Nanobody design against yeast sulfurtransferase TUM1

The target, Saccharomyces cerevisiae TUM1: MPLFDLISPKAFVKLVASEKVHRIVPVDATWYLPSWKLDNKVDFLTKPRIPNSIFFDIDAISDKKSPYPHMFPTKKVFDDAMSNLGVQKDDILVVYDRVGNFSSPRCAWTLGVMGHPKVYLLNNFNQYREFKYPLDSSKVAAFSPYPKSHYESSESFQDKEIVDYEEMFQLVKSGELAKKFNAFDARSLGRFEGTEPEPRSDIPSGHIPGTQPLPYGSLLDPETKTYPEAGEAIHATLEKALKDFHCTLDPSKPTICSCGTGVSGVIIKTALELAGVPNVRLYDGSWTEWVLKSGPEWIAENRD

The starting nanobody: QVQLQESGGGLVQPGGSLRLSCAASGFTFSDYWMYWVRQAPEKGLEWVSTISRGGSETYYKDSVKGRFTVSRDNAKNTLYLQMNSLKPEDAAQYYCAAGFEDYWQFSDYRGQGTQVTVSS

Backbone model:
Amino acid sequence: MPLFDLISPKAFVKLVASEKVHRIVPVDATWYLPSWKLDNKVDFLTKPRIPNSIFFDIDAISDKKSPYPHMFPTKKVFDDAMSNLGVQKDDILVVYDRVGNFSSPRCAWTLGVMGHPKVYLLNNFNQYREFKYPLDSSKVAAFSPYPKSHYESSESFQDKEIVDYEEMFQLVKSGELAKKFNAFDARSLGRFEGTEPEPRSDIPSGHIPGTQPLPYGSLLDPETKTYPEAGEAIHATLEKALKDFHCTLDPSKPTICSCGTGVSGVIIKTALELAGVPNVRLYDGSWTEWVLKSGPEWIAENRD
Amino acid sequence: QVQLQESGGGLVQPGGSLRLSCAASGFTFSDYWMYWVRQAPEKGLEWVSTISRGGSETYYKDSVKGRFTVSRDNAKNTLYLQMNSLKPEDAAQYYCAAGFEDYWQFSDYRGQGTQVTVSS
Repeated sequence: MPLFDLISPKAFVKLVASEKVHRIVPVDATWYLPSWKLDNKVDFLTKPRIPNSIFFDIDAISDKKSPYPHMFPTKKVFDDAMSNLGVQKDDILVVYDRVGNFSSPRCAWTLGVMGHPKVYLLNNFNQYREFKYPLDSSKVAAFSPYPKSHYESSESFQDKEIVDYEEMFQLVKSGELAKKFNAFDARSLGRFEGTEPEPRSDIPSGHIPGTQPLPYGSLLDPETKTYPEAGEAIHATLEKALKDFHCTLDPSKPTICSCGTGVSGVIIKTALELAGVPNVRLYDGSWTEWVLKSGPEWIAENRD
Repeated sequence: QVQLQESGGGLVQPGGSLRLSCAASGFTFSDYWMYWVRQAPEKGLEWVSTISRGGSETYYKDSVKGRFTVSRDNAKNTLYLQMNSLKPEDAAQYYCAAGFEDYWQFSDYRGQGTQVTVSS
């Protein structure tokens, strides 16, 4: 069973109209890059949202003991957050974001890894708005319309889904990442090659040795930021991206995705899984953790 | 003062070619993703093409693939759009836009546009 399923705006509206047993809870998981100077909490409270939405704060719902941003949350952090949002285990969660398949894949994945039984990723909120489907334009004062619940996650799939720094470092040091894995970096090609700056001025650009560039924009429709939903279109999109960025994908090898801080890496992880690629894990700490822990001798530049 | 000034529009017959230019000033051009967007009369803004900061990534609307080519010269602070095999449906006001990341709806700057008219 996949950790979450893709749902089109049309199928979502049909689900809302037909579901009579379980509560459907839309989840606004909007996260903005700092350079955009936008406020996701203010936007949730003051701008149109899917009716009955809760706000999932990716920044707040993270490992509080880690010095790195967006690290996967502990069970306590996650359970407390879900309880405060009033989520119940039998809720059908439908995750979206205001950018368009940017941060919402990370949220859908987090929910699935923590064992929430029914999670959808909306493909996507931009299309939902374009089709003029119902929105709640009211201003609200809270991040959830539901009373607090008693949420307790019962199972975690972290071991199957996450690569930590120690494993990643050993794979790079031994040379096995390049030999035995498909390793992809979702950051832009210029950041991968070391020719364009990172968003944080204290983080140099470059890449983890043994990774291949697979910029996340290449796996989404460049206009709508939607995933392809038809099987032929899914495979054609992946094949074109691999060719354009001179990547190899060996289906007999396990796969590791990374990015800057573990958010956009889930965009490409999702696209690979939609295409039927098995055994795809995320290096959660990604480029930021790698650079700060490993130092400059473990930074590669250009494809050479 | 940030400025994006488009030029090179005009009247062309179907099958003809035009080359649009966008001269940028007032910001560090090489730090920005650049976009071409267009607007036909009584229609909304439509994305046409995207080019990354260094030019290493380019993306095109399906209806223009193979006919349009986006490029940039960071030394001259200029964005280009080569339009070949023009069709009546390409007629629109064309705008260049600049944004910090690969999401064209999150552009920081947009020019005044240049008109492309395609008539038989």

Numbering runs sequentially along each chain, without an antibody scheme. The binder's CDR2 loop lies against target Leu189 and Glu196, its framework meets Pro222 and Glu223, and CDR3 reaches Lys225 and a hydrophobic patch around Trp36, Val99 and Phe102. All structures and outcomes here are computed, and experiments might show something different.

1. The first mutant changes aspartate 102 to tryptophan and tyrosine 103 to lysine in CDR3. The aspartate pairs with target Lys225, and the tyrosine rests against Val99, Phe102, Tyr216 and Lys225. The prediction is essentially unchanged, so the start remains the parent sequence. The tryptophan covers target Tyr216, Gly217 and Pro222 while the lysine meets Trp36, so new packing may offset what is lost.

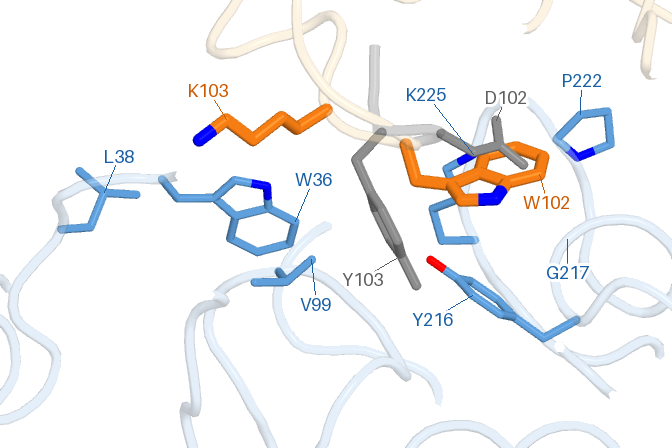
Aspartate 102 to tryptophan and tyrosine 103 to lysine, old side chains gray and new orange, with target Trp36, Tyr216 and Lys225 in blue. Here and below, any dashes link polar atoms that lie close in one sampled model; only those that persist from model to model count as bonds in the text.

2. Next come tyrosine 59 to threonine in CDR2, beside target Pro222, and tyrosine 103 to threonine, on the hydrophobic patch. There is no clear predicted gain or loss, and neither is kept. Binder Thr59 still reaches the proline, but Thr103 retains only target Val99. The contacts do not explain this tolerance.

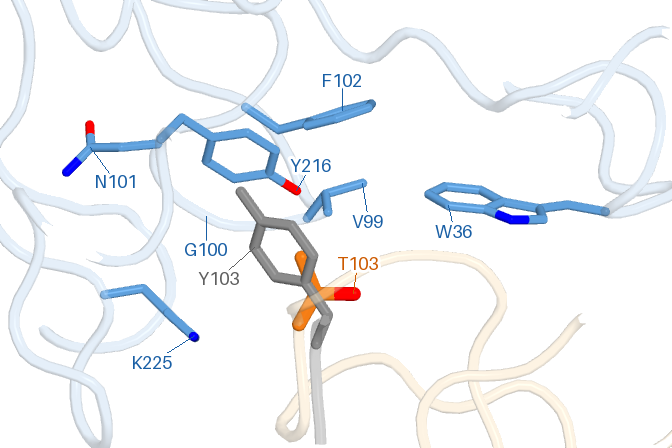
Tyrosine 103 to threonine, with target Val99, Phe102 and Tyr216.

3. Arginine 53 to serine replaces a CDR2 residue salt-bridged to target Glu196, while alanine 98 to arginine alters a CDR3 position with no lasting contact. The mutant outperforms in silico and becomes the parent sequence. The serine hydrogen-bonds to Glu196, and the new arginine finds no partner. A compact donor may suit this glutamate better, though neither swap is tested alone.

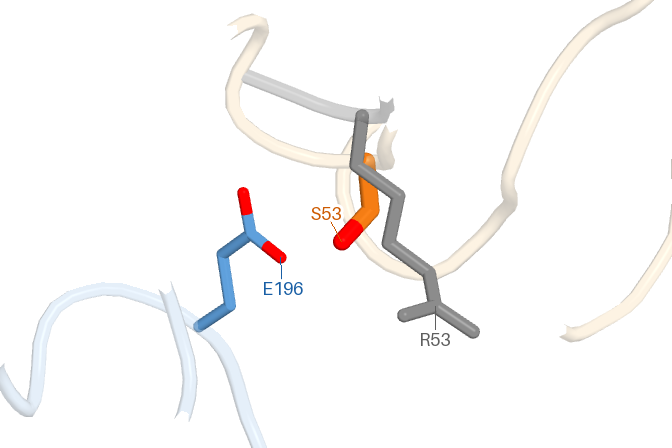
Arginine 53 to serine, beside target Glu196.

4. Within CDR2, serine 52 to arginine accompanies tyrosine 59 to methionine. The serine grazes target Glu196, and the tyrosine lies over Gly217 and Pro222. The predicted loss is large, and both are dropped. The binder can no longer be placed reliably, so crowding by the long arginine is only a guess.

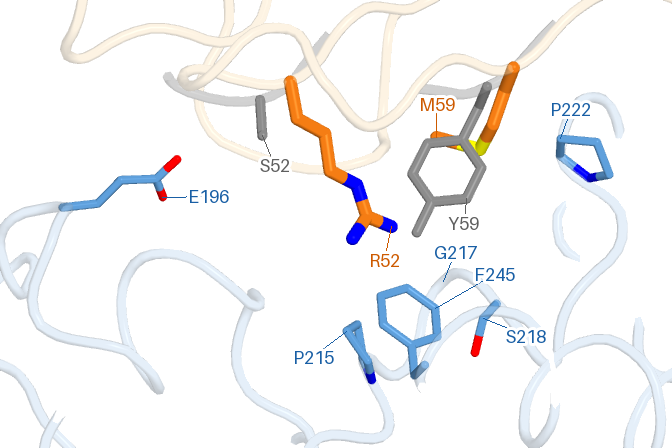
Serine 52 to arginine and tyrosine 59 to methionine, with target Glu196, Gly217 and Pro222.

5. Serine 52 to tyrosine, at the edge of target Glu196, comes with aspartate 102 to tryptophan, at the Lys225 salt bridge. The modelled interaction gets much weaker, and the parent sequence stands. The tyrosine meets target Leu189 and Phe245, the tryptophan lies along Tyr216 to Ser218, and the binder shifts, losing several CDR2 contacts. Bulk at 52 is again the suspect.

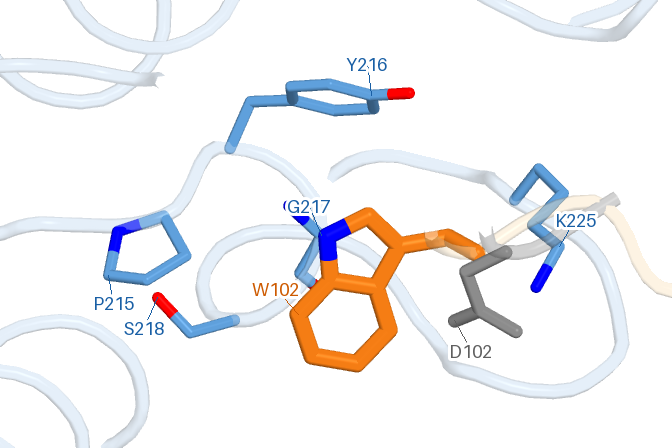
Aspartate 102 to tryptophan, with target Tyr216, Ser218 and Lys225.

6. Aspartate 31 to arginine changes a CDR1 residue that just brushes target Pro197, and arginine 98 to alanine reverts a position without steady contact. Together they give a predicted gain and carry forward. Binder Arg31 now leans on the proline, and binder Glu57 gains packing against target Leu189. The longer side chain, or removing negative charge near target Glu196 and Glu198, may contribute.

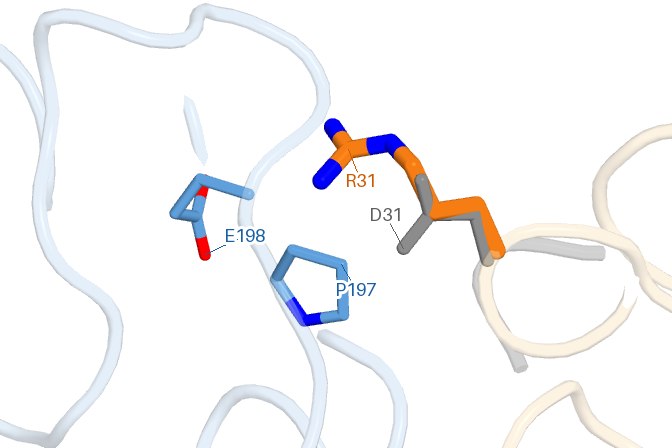
Aspartate 31 to arginine, near target Pro197 and Glu198.

7. This mutant combines tyrosine 32 to phenylalanine, glycine 54 to serine and aspartate 108 to glutamate, one per CDR. The tyrosine has no regular partner, the glycine backbone bonds to target Glu196, and the aspartate skims Ser35. It performs about level in silico and is set aside. The serine adds a hydrogen bond to Glu196 and the glutamate pairs with target Lys37, but binder Ser56 releases Glu196, perhaps cancelling the benefit.

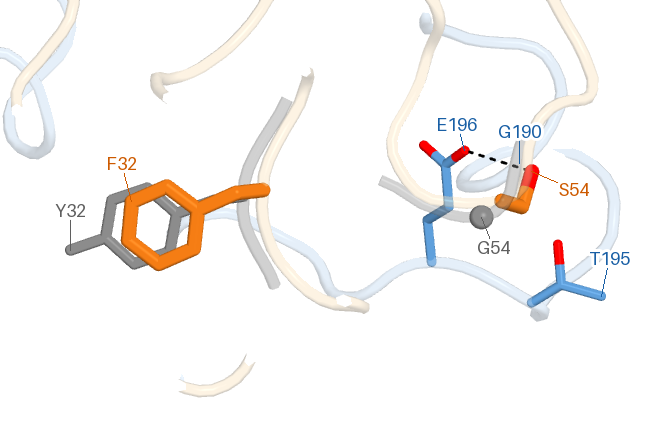
Glycine 54 to serine and tyrosine 32 to phenylalanine, with target Thr195 and Glu196.

8. Glycine 54 to threonine, alone, alters the residue whose backbone holds target Glu196. The swap is expected to hurt and is discarded. Threonine touches target Thr195 instead, binder Ser56 loses its Glu196 bond, and binder Phe100 loses its bond to target Trp36. Since serine preserves the backbone bond, threonine's extra methyl probably fits poorly.

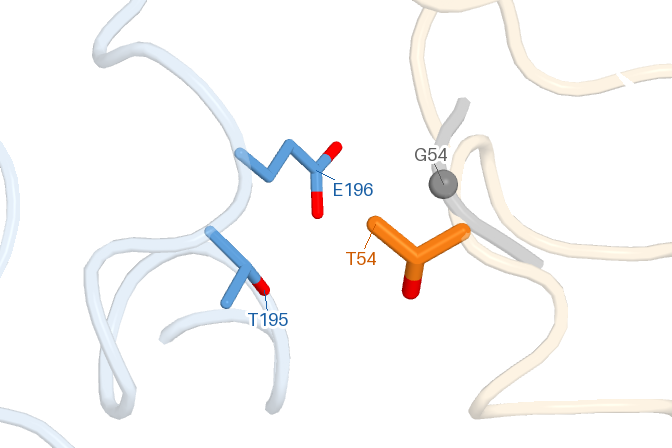
Glycine 54 to threonine, beside target Thr195 and Glu196.

9. Aspartate 102 to tryptophan now appears by itself, replacing the charged partner of target Lys225. The modelled interaction holds about steady, and aspartate stays. The ring spreads over target Ser188, Pro215, Tyr216 and Gly217, and the backbone bond to Lys225 survives. Packing apparently substitutes for the salt bridge, which further implicates binder Tyr52 in mutant 5.

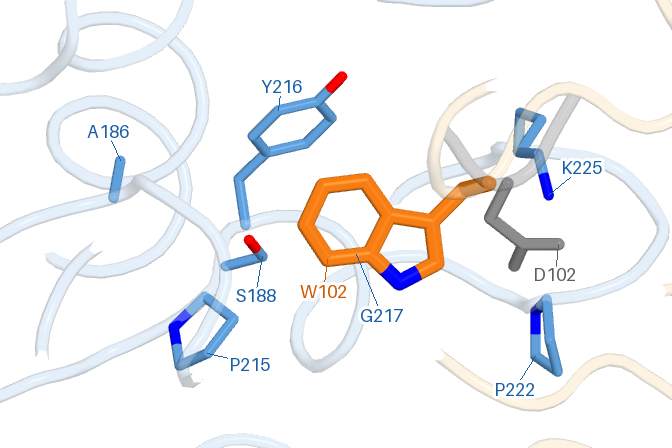
Aspartate 102 to tryptophan, with target Ser188, Pro215 and Lys225.

10. Glycine 54 to serine, at target Glu196, and aspartate 108 to glutamate, near Ser35, return with threonine 58 to lysine, a CDR2 position lacking steady contact. The mutant is slightly superior by the score and becomes the parent sequence. The Glu196 and Lys37 contacts of mutant 7 reappear, while the lysine stays unengaged, so contacts do not explain the small difference between these mutants.

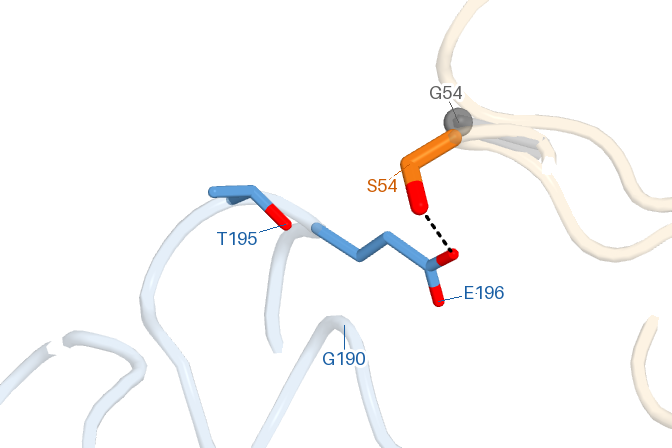
Glycine 54 to serine, with target Gly190, Thr195 and Glu196.

11. Arginine 31 to threonine and lysine 58 to threonine join aspartate 102 to glutamate. The arginine touches target Pro197, the lysine has no stable partner, and the aspartate holds Lys225. This mutant slightly underperforms in silico and is not kept. Those contacts persist, and the glutamate adds target Gly217, leaving no obvious cause.

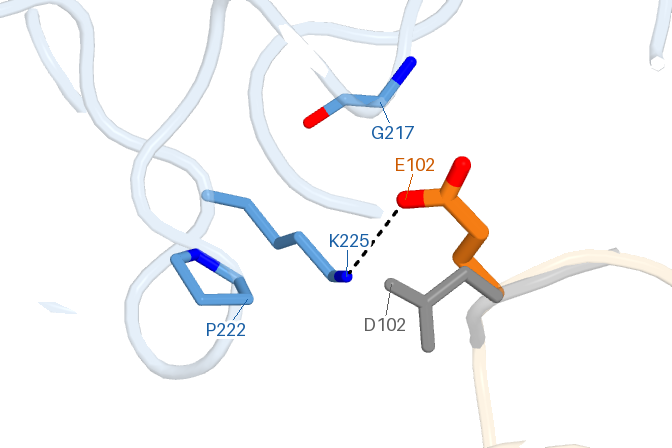
Aspartate 102 to glutamate, with target Gly217 and Lys225.

12. Arginine 31 to threonine and lysine 58 to threonine recur, with tyrosine 35 to phenylalanine in CDR1. Only the arginine consistently touches the target, at Pro197. The prediction hardly moves, and the parent sequence stays. Binder Thr31 keeps the proline contact, suggesting that it needs no positive charge, although binder Phe106 slips off target Tyr32.

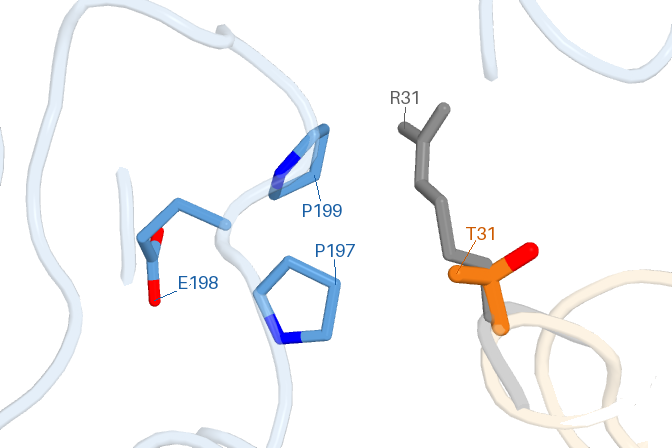
Arginine 31 to threonine, near target Pro197 and Glu198.

13. The same pair, arginine 31 to threonine at target Pro197 and lysine 58 to threonine, now accompanies threonine 50 to serine, another CDR2 position without lasting contact. The mutant is far inferior by the score and is dropped. Binder Ser52 and Ser53 lose their bonds to target Glu196, and binder Trp33 leaves target Ser188. Because the pair is tolerated in mutant 12, Thr50 may be supporting the loop's shape, though its swap is not isolated.

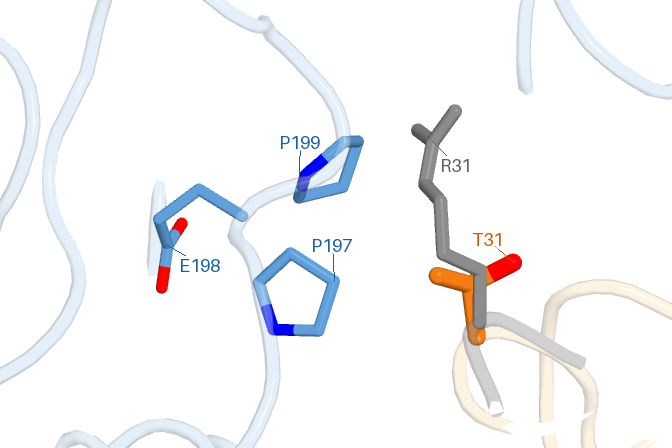
Arginine 31 to threonine, with target Pro197, Glu198 and Pro199.

14. Serine 53 to glycine and tyrosine 59 to threonine come with glutamate 101 to tyrosine in CDR3. The serine bonds to target Glu196, the tyrosine covers Gly217 and Pro222, and the glutamate engages Leu33, Arg191 and Tyr216. The result is neutral in silico, and none is adopted. Glycine holds Glu196 through its backbone, threonine keeps Pro222, and the new ring lies against Leu33 and Arg191, plausibly an even exchange.

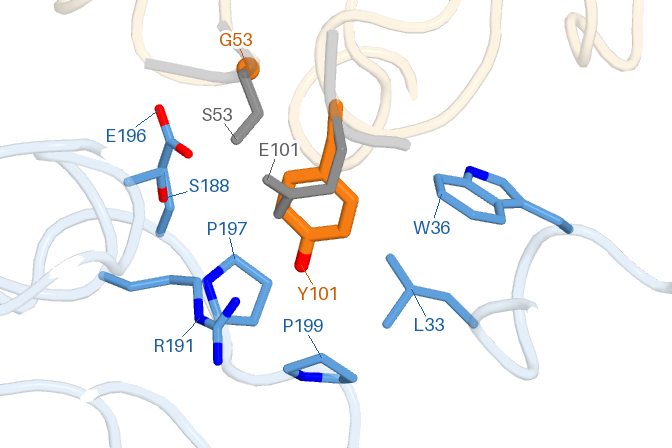
Glutamate 101 to tyrosine and serine 53 to glycine, with target Leu33, Arg191 and Glu196.

The best design is mutant 10, which carries Arg31, Ser53, Ser54, Lys58 and Glu108. It shows a large predicted gain over the start, with a confidently modelled interface.

Its sequence: QVQLQESGGGLVQPGGSLRLSCAASGFTFSRYWMYWVRQAPEKGLEWVSTISSSGSEKYYKDSVKGRFTVSRDNAKNTLYLQMNSLKPEDAAQYYCAAGFEDYWQFSEYRGQGTQVTVSS

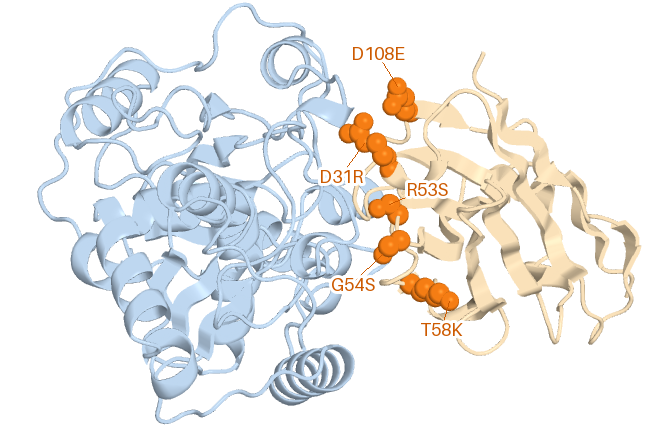
The final complex, target pale blue and binder pale orange, with side chains that differ from the start as orange spheres.

Against this target, the predictions favor small hydrogen-bond donors at binder positions 52 to 54, gathered around target Glu196, with Ser56 and Glu57 holding the target's Leu189 region. Arginine or threonine at binder 31 covers target Pro197. In CDR3, aromatic Tyr103 and Phe106 occupy the hydrophobic patch, while Glu101, Asp102 and Glu108 pair with target Arg191, Lys225 and Lys37. This loop appears forgiving, tolerating rings at 101 or 102 and threonine at 103. Binder Trp47, Tyr59 and Lys61 complete the interface at target Pro222 and Glu223. The predictions argue against threonine at 54 and, less directly, against bulk at 52 or trimming Thr50 to serine.